Researcher: How does a nanobody grip a mostly helical surface where nonpolar side chains lie among acidic and basic ones? It has to cover the greasy parts without stranding the charges. The target is an ArsR family transcriptional regulator from Bacteroidota, or one domain of it.

Target: MNKHYASRFEEKPCLKSSSDIFRALAHPLRLRICAIIDEKNPACVQEIYDALRIEQSVASQHLRILRQANLVHTRRSGKFVYYLLDYAKLKRAEQIAGLFAGYVS

Starting nanobody: QVQLQESGGGLVQPGGSLRLSCAASGSGSTILLMGWYRQVPGKERELVATIFRRGPTFFADSARGRFTISRGNAKNTVYLQMNNLKPEDTAVYYCWSLDSSNPEAYTWGQGTQVTVSS

Here is the predicted structure of the unmutated complex.
């Protein structure tokens, strides 16, 4: 389903990338997941689904979407997988989107 | 429990500017993120902008380059500066927040009307 804005329509690369990032974060649950990861810095999947009182499978599905959008990274430590936000990518995407959106507005 | 109070809405001509404010009170806990949604009657509400505790901000495609989100000197206050407003920006704008004591649910303000028309 998430193929929708992979529309055949040609777009400027930074606007398309920013749309993908925004769509990944425009989901209410994914924003909350990112907020937990930001606070814990880093967070394991159990800390996320426990804090949000959601099923592990639901948390894992949304974390996969965030990872595929390159908004989170994983680090393994023993048996646990930890999630981190990519603050540099988020900052760059915001700056690039702001520049081009201002240009076309 | 966090309580949110919006202000700054109103009627403005196309190309004009407005600054929305949202003040959070009653918090004994960390506010993890704050932001703005908007809703046109009969449509789903949409995220406009958000600011995380540690820094990043995000904007909808329709808002990028025209809107900025910032934090004020007042305790837990967020501002949405809206420039070059267009008729399609007409909506009720809701402040929302997520705090660390109840991260499973957002807190919403009552909304403030923004109307862009000549």
């Amino acid at each position: 389903m998430n193929k929708h804005y992979a529309s055949r329509f040609e777009e400027k690369p930074c606007l398309k990338s920013s749309s993908d990032i925004f769509r990944a974060l425009a989901h209410p649950l994914r924003l909350r997941i990112c907020a937990i990861i930001d606070e814990k810095n880093p967070a394991c999947v159990q800390e996320i689904y426990d804090a949000l009182r959601i099923e592990q499978s639901v948390a894992s599905q949304h974390l996969r979407i965030l990872r595929q959008a390159n908004l989170v990274h994983t680090r393994r430590s023993g048996k646990f997988v930890y999630y981190l936000l990519d603050y540099a990518k988020l900052k760059r995407a915001e700056q690039i989107a702001g520049l081009f959106a201002g240009y076309v507005s | 429990q966090v309580q949110l109070q919006e202000s700054g809405g109103g009627l403005v001509q196309p190309g004009g500017s407005l600054r929305l404010s949202c003040a959070a009170s009653g918090s004994g806990s960390t506010i993890l993120l704050m932001g703005w949604y908007r809703q046109v009657p009969g449509k789903e509400r949409e995220l406009v902008a958000t600011i995380f505790r540690r820094g990043p901000t995000f904007f909808a495609d329709s808002a990028r380059g025209r809107f900025t989100i910032s934090r004020g000197n007042a305790k837990n206050t967020v501002y949405l500066q809206m420039n070059n407003l267009k008729p399609e920006d007409t909506a009720v704008y809701y402040c929302w927040s997520l705090d660390s004591s109840n991260p499973e649910a957002y807190t919403w303000g009552q909304g403030t009307q923004v109307t862009v028309s000549s």

Modeller: Every verdict on binding here comes from a prediction, so structures and outcomes alike are computed, not measured. Each design is compared with the parent sequence, the best so far. Numbering runs sequentially along each chain and follows no antibody scheme.

Researcher: Take L32I/F52Y/T57N/Y106P. On the target, the binder's Leu32 touches Ala35 and Glu39, its Phe52 meets Cys34 and Ala35, and its Thr57 hydrogen-bonds to Glu94. Its Tyr106 lies against Pro28 and Arg32, bonding to the proline's backbone.

Modeller: The predicted effect is negative, and the parent sequence stays. No reliable pose emerges, so the blame cannot be divided among the mutations.

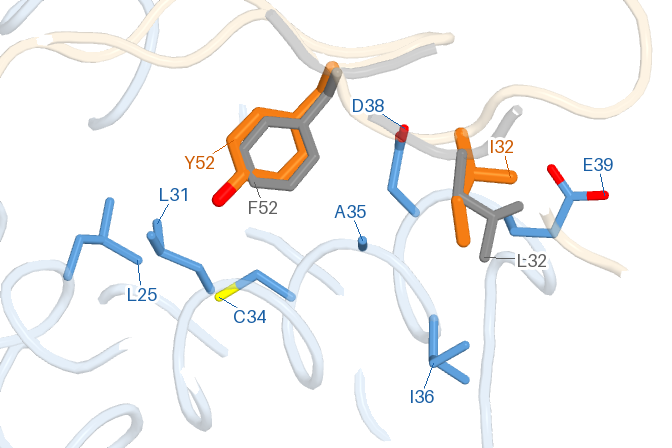
F52Y and L32I near target Cys34, Ala35 and Glu39, with old side chains gray, new ones orange and target residues blue. These views use one predicted model apiece and draw its polar contacts as dashes; some don't hold up in repeat predictions, and the text doesn't count them.

Researcher: What about R54Y? This CDR2 arginine rests on target Tyr87 and holds Asp38 through hydrogen bonds and a salt bridge.

Modeller: It is expected to hurt badly and is dropped. The nanobody has no dependable placement. Tyrosine removes the charge pairing, and its rigid ring may also disturb the backbone bond to target Asp38.

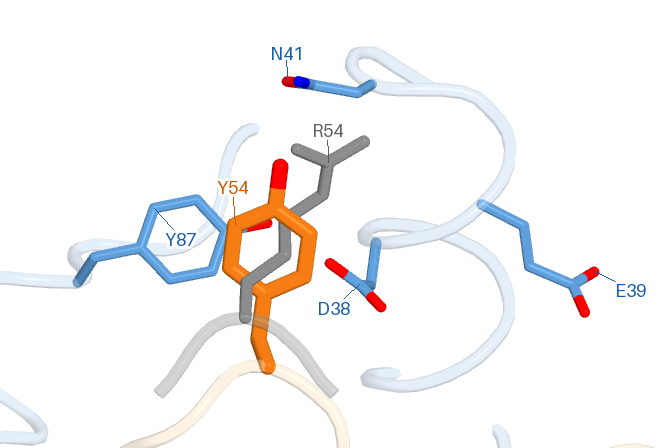
R54Y beside target Asp38 and Tyr87.

Researcher: And E104Q/Y106W in CDR3? Binder Glu104 touches target Leu52, pairs with Arg53 and bonds through its backbone to Arg32. Binder Tyr106 sits on target Pro28 and Arg32.

Modeller: The modelled interface improves, and both enter the parent sequence. Glutamine keeps those contacts except the salt bridge, while tryptophan keeps the packing without the hydrogen bond. Binder Thr57 adds a backbone bond to target Glu94. Neither lost interaction seems essential, though I cannot credit either mutation separately.

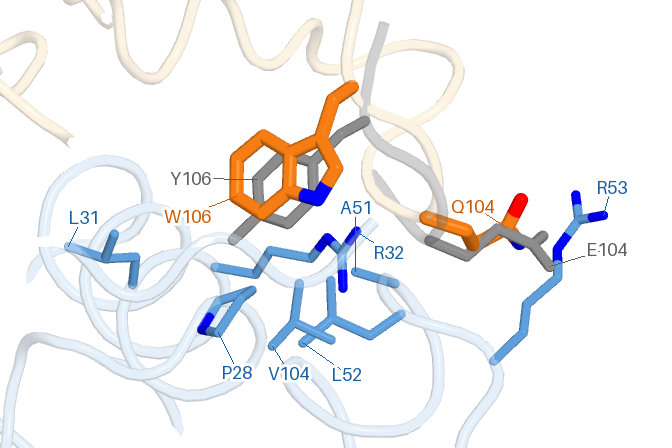
E104Q/Y106W near target Pro28, Arg32, Leu52 and Arg53.

Researcher: Next door, P103L replaces a proline now touching target Ala51 and Leu52.

Modeller: This is expected to help and is kept. The pose shifts, with leucine touching target Ala51 and bonding through its backbone to Arg32. Binder Leu32 reaches target Ile36, and binder Gln104 bonds to the backbone of target Ala51. Removing proline's constraint may let the loop settle better.

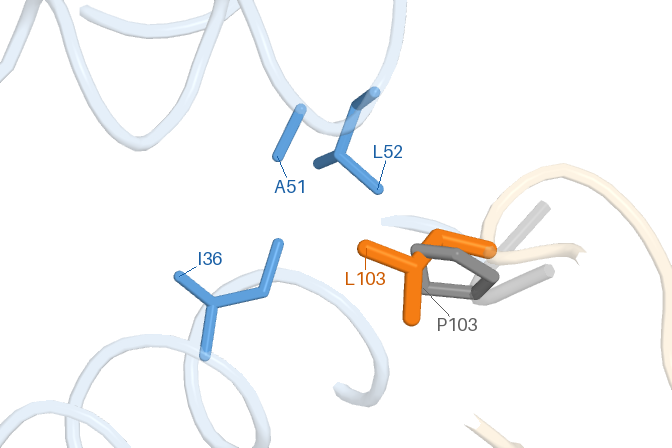
P103L among target Ile36, Ala51 and Leu52.

Researcher: What does R53Q do? The binder's Arg53, in CDR2, bonds through its backbone to target Asp38.

Modeller: The predicted effect is neutral, so the parent sequence stands. Glutamine makes the same bond, which presumably needs no particular side chain.

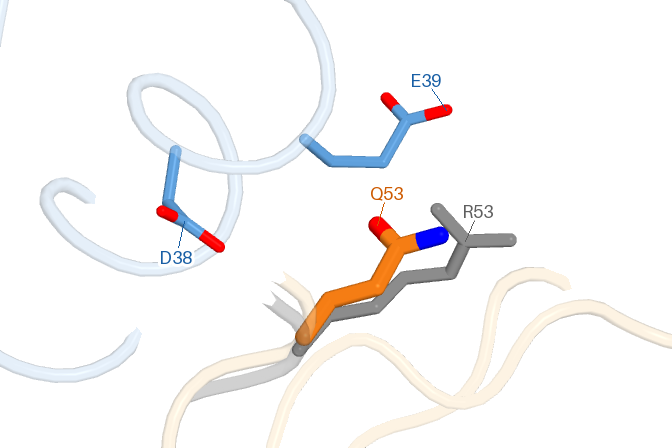
R53Q beside target Asp38 and Glu39.

Researcher: And T50L, where a CDR2 threonine only grazes target Leu31?

Modeller: The modelled interface is about as good as before, and threonine stays. Leucine does pack against target Leu31, but extra contact apparently need not bring a benefit.

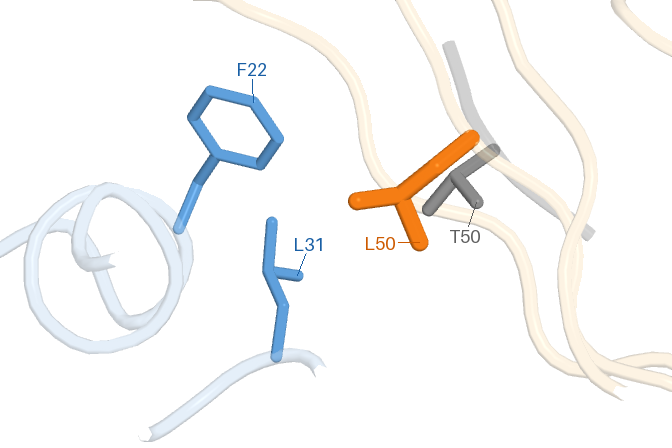
T50L near target Phe22 and Leu31.

Researcher: Consider R53Q/R54S/F58I/W106F. Both arginines make backbone bonds to target Asp38, and the second also bonds to the backbones of Asp38 and Glu39 and touches Asn41. The phenylalanine meets target Leu25 and Leu90, and the tryptophan covers Pro28, Leu31 and Arg32.

Modeller: Together their predicted effect is positive, and all are carried forward. Binder Gln53 and Ser54 retain their backbone bonds to target Asp38, and the serine hydroxyl bonds to it too. Isoleucine keeps target Leu25, and the new phenylalanine keeps Pro28 and Arg32. Binder Leu103 gains target Ile36, while binder Gln104 trades contact with target Leu52 for a backbone bond to Arg32. A short hydrogen-bond donor may suit the aspartate, but serine's contribution is not isolated.

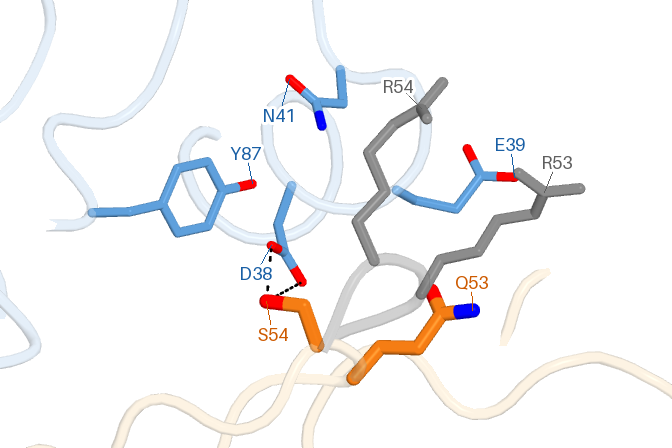
R54S and R53Q near target Asp38, Glu39 and Asn41.

Researcher: How about P56I? This CDR2 proline lies against target Tyr87 and Leu90.

Modeller: With isoleucine the modelled interface improves, making this the parent sequence. It has the same partners, and binder Asp61 gains packing against target Ser19. A branched hydrocarbon may fill this nonpolar patch better, or the freer backbone may help.

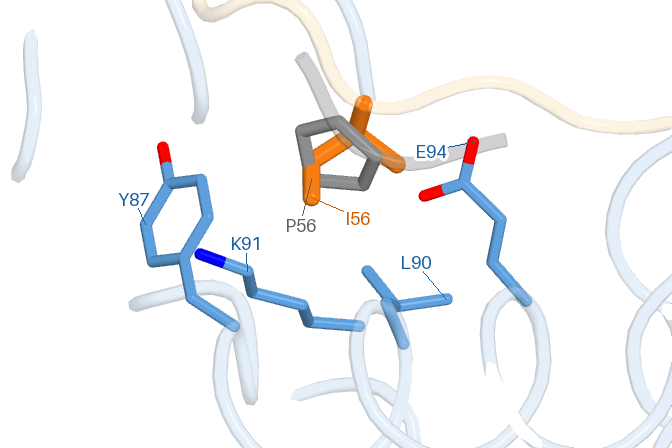
P56I against target Tyr87 and Leu90.

Researcher: S29A changes a CDR1 serine with no consistent target contact.

Modeller: No real change is predicted, and it is set aside. Alanine finds no steady partner either, which likely explains this. A salt bridge appears between binder Asp61 and target Arg23 without evident benefit.

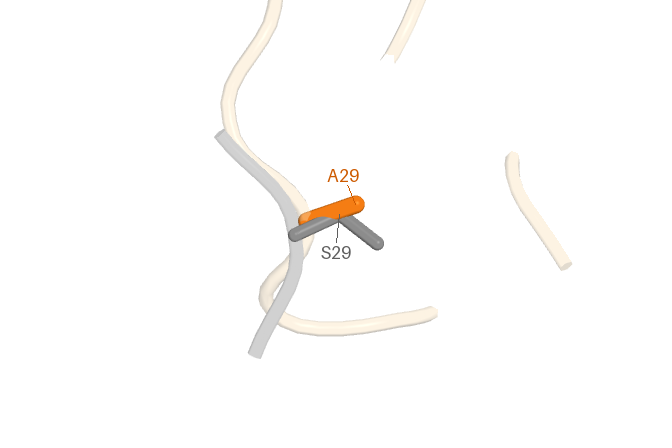
S29A, with no target residue near enough to draw.

Researcher: What of I58L/L98I? The CDR2 isoleucine touches target Leu25, and the CDR3 leucine touches target Arg32.

Modeller: The modelled interface deteriorates, so neither is kept. Both contacts persist, with binder Leu58 adding target Ile21 and binder Ile98 adding target Leu31. The contacts don't explain the loss, though altered branching might fit less comfortably at either position.

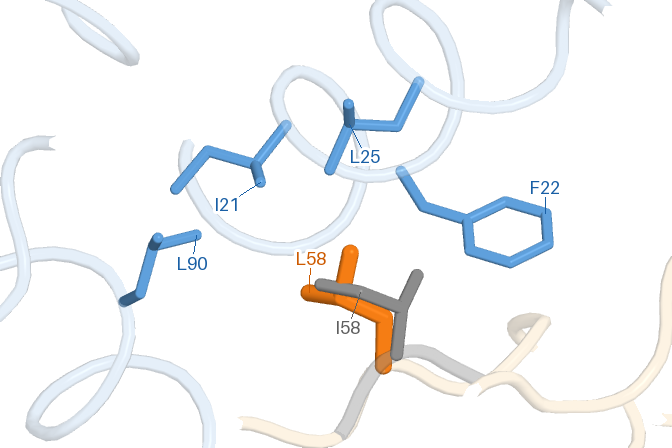
I58L near target Ile21 and Leu25.

Researcher: And A105S, at a CDR3 alanine that just brushes target Arg32?

Modeller: It is expected neither to help nor to hurt, and alanine remains. Serine is equally peripheral, so its hydroxyl probably has little to do.

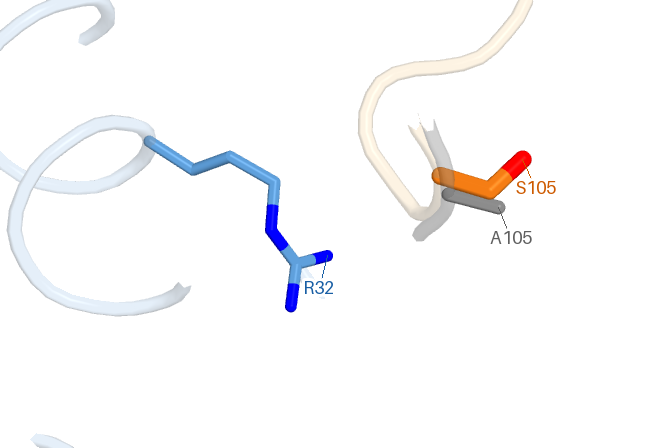
A105S beside target Arg32.

Researcher: Take L32F/T50G/S54E/I56R. On the target, the leucine contacts Ala35, Ile36 and Glu39, the threonine grazes Leu31, the serine bonds to Asp38, and the isoleucine covers Tyr87 and Leu90.

Modeller: The predicted effect is strongly negative, and the design is discarded. Without a trustworthy pose, I can only suggest causes. Glutamate could repel target Asp38, arginine brings charge to a nonpolar patch, phenylalanine may crowd the helix, and glycine may loosen the binder.

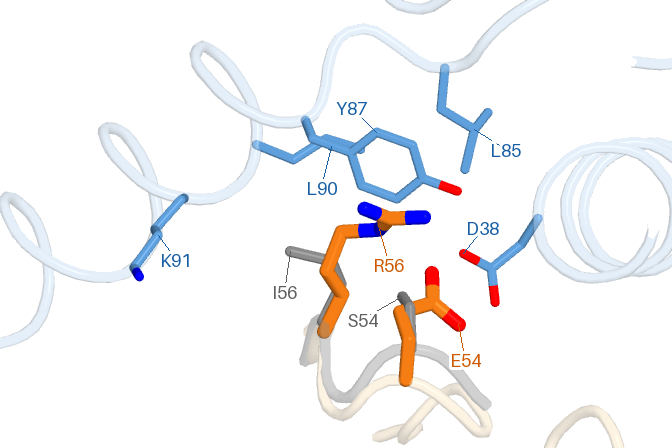
I56R and S54E, laid onto the parent sequence's pose, near target Asp38, Tyr87 and Leu90.

Researcher: What about L32N alone, at that CDR1 leucine against target Ala35, Ile36 and Glu39?

Modeller: The modelled interface deteriorates sharply, so leucine stays. Asparagine only skims target Ala35, Asp38 and Glu39. Binder Phe52 loses its packing on target Ala35, as does binder Asp61 on target Ser19. Leucine's nonpolar shape probably helps seat the wider interface in a way a polar amide cannot.

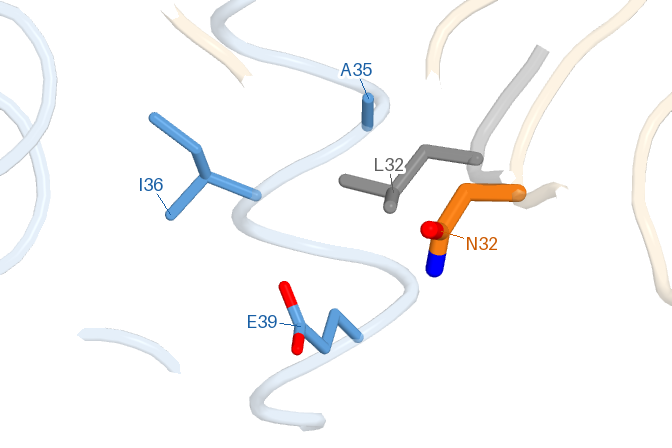
L32N near target Ala35, Ile36 and Glu39.

Researcher: And L98M, replacing the leucine on target Arg32?

Modeller: The prediction is essentially level, leaving the parent sequence in place. Methionine keeps that contact and reaches target Ala35 and Ile36. The cost of ordering its flexible chain may offset the added packing.

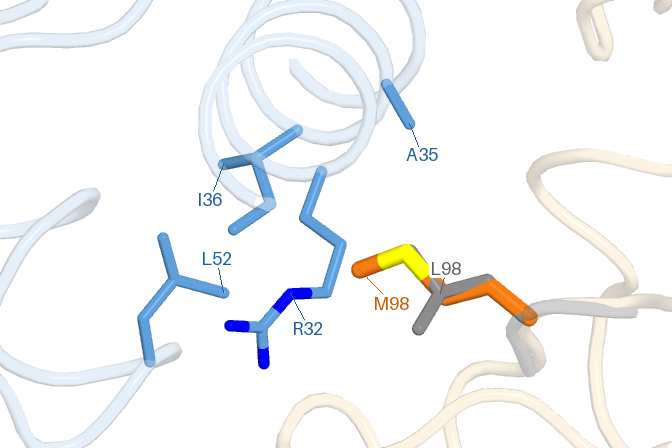
L98M among target Arg32, Ala35 and Ile36.

Researcher: F59L alters a CDR2 phenylalanine that scarcely meets target Phe22.

Modeller: Its predicted effect is neutral, and it is not adopted. Leucine is just as marginal there, although binder Leu103 picks up target Ala51.

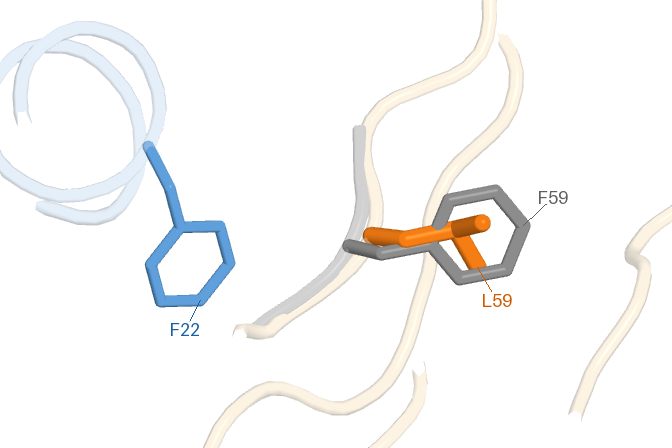
F59L beside target Phe22.

Researcher: And F59M, at the same glancing contact with target Phe22?

Modeller: Again the modelled interface holds steady, and phenylalanine stays. Methionine hardly reaches the target either, suggesting that this side chain contributes little.

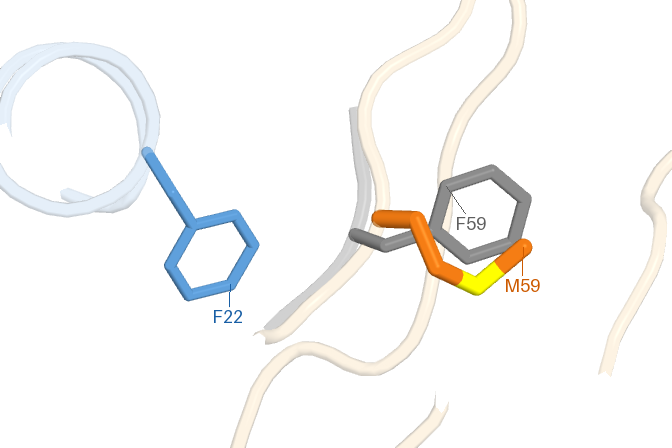
F59M beside target Phe22.

Researcher: What happens with L103V? That CDR3 leucine currently rests on target Ile36.

Modeller: No gain or loss is expected, so leucine is retained. Valine touches target Ile36, Ala51 and Leu52. Binder Gln104 regains target Leu52 but loses its bond to the Ala51 backbone, and these changes may cancel.

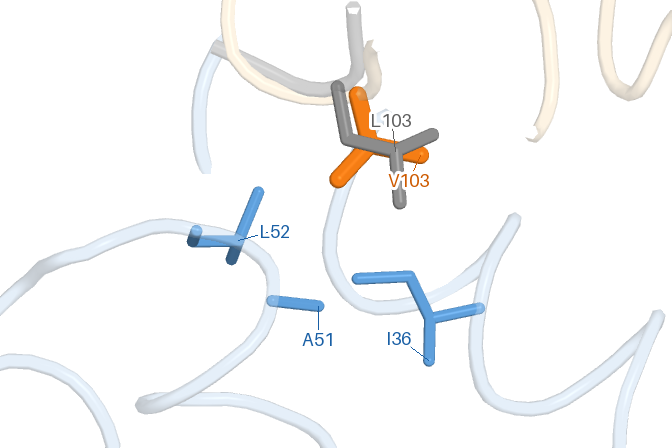
L103V among target Ile36, Ala51 and Leu52.

Researcher: Q53R restores arginine where the CDR2 glutamine makes a backbone bond to target Asp38.

Modeller: The predicted effect is negligible, and glutamine stays. Arginine forms a salt bridge with target Glu39 in place of that bond, plausibly an even trade.

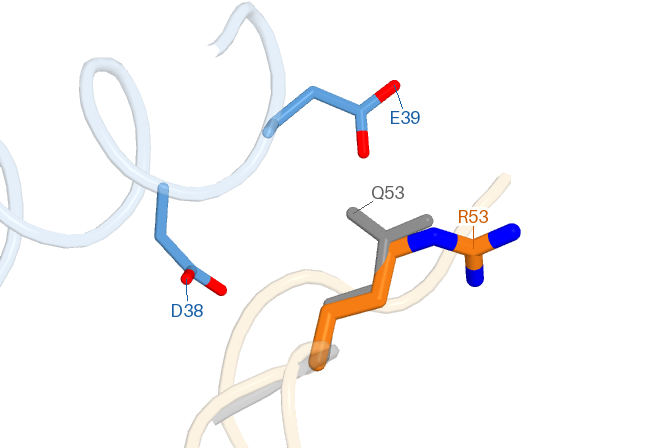
Q53R near target Asp38 and Glu39.

Researcher: Which design is best overall?

Modeller: The one carrying R53Q/R54S/P56I/F58I/P103L/E104Q/Y106F. Its interface is confidently modelled and predicted to be far better than the starting one.

Its sequence: QVQLQESGGGLVQPGGSLRLSCAASGSGSTILLMGWYRQVPGKERELVATIFQSGITIFADSARGRFTISRGNAKNTVYLQMNNLKPEDTAVYYCWSLDSSNLQAFTWGQGTQVTVSS

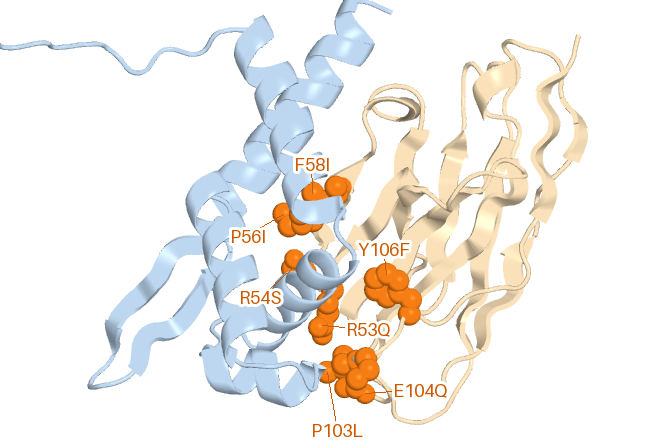
The whole final complex, with the target pale blue, the binder pale orange and side chains that differ from the start as orange spheres.

Researcher: So what does this target want from a binder?

Modeller: The predictions favor well-fitted nonpolar side chains along its helices. These include binder Leu32 on target Ala35 and Ile36, binder Ile56 on target Tyr87 and Leu90, and leucine or valine at binder position 103 against target Ile36. The best design also places aromatic Phe52 on target Cys34 and Ala35, and Phe106 on target Pro28, Leu31 and Arg32. Binder Leu33 and Trp96 cover target Leu31, and framework Leu47 and Ala60 cover target Phe22, though these positions are never varied.

Around that packing, the favored design uses neutral hydrogen-bonding groups: binder Ser54 and the backbone of position 53 to target Asp38, binder Thr57 to target Glu94, and binder Gln104 to target Arg32 and Ala51. The starting salt bridges appear dispensable.

In the binder, the predictions argue against asparagine at 32, tyrosine at 54 and the paired I58L/L98I swap. An acid at 54, a charge at 56 and proline at 106 are suspect, but appear only alongside other mutations. The changes at peripheral positions 29, 59 and 105 offer little, and extra contact alone, as with T50L or L98M, is not expected to strengthen binding.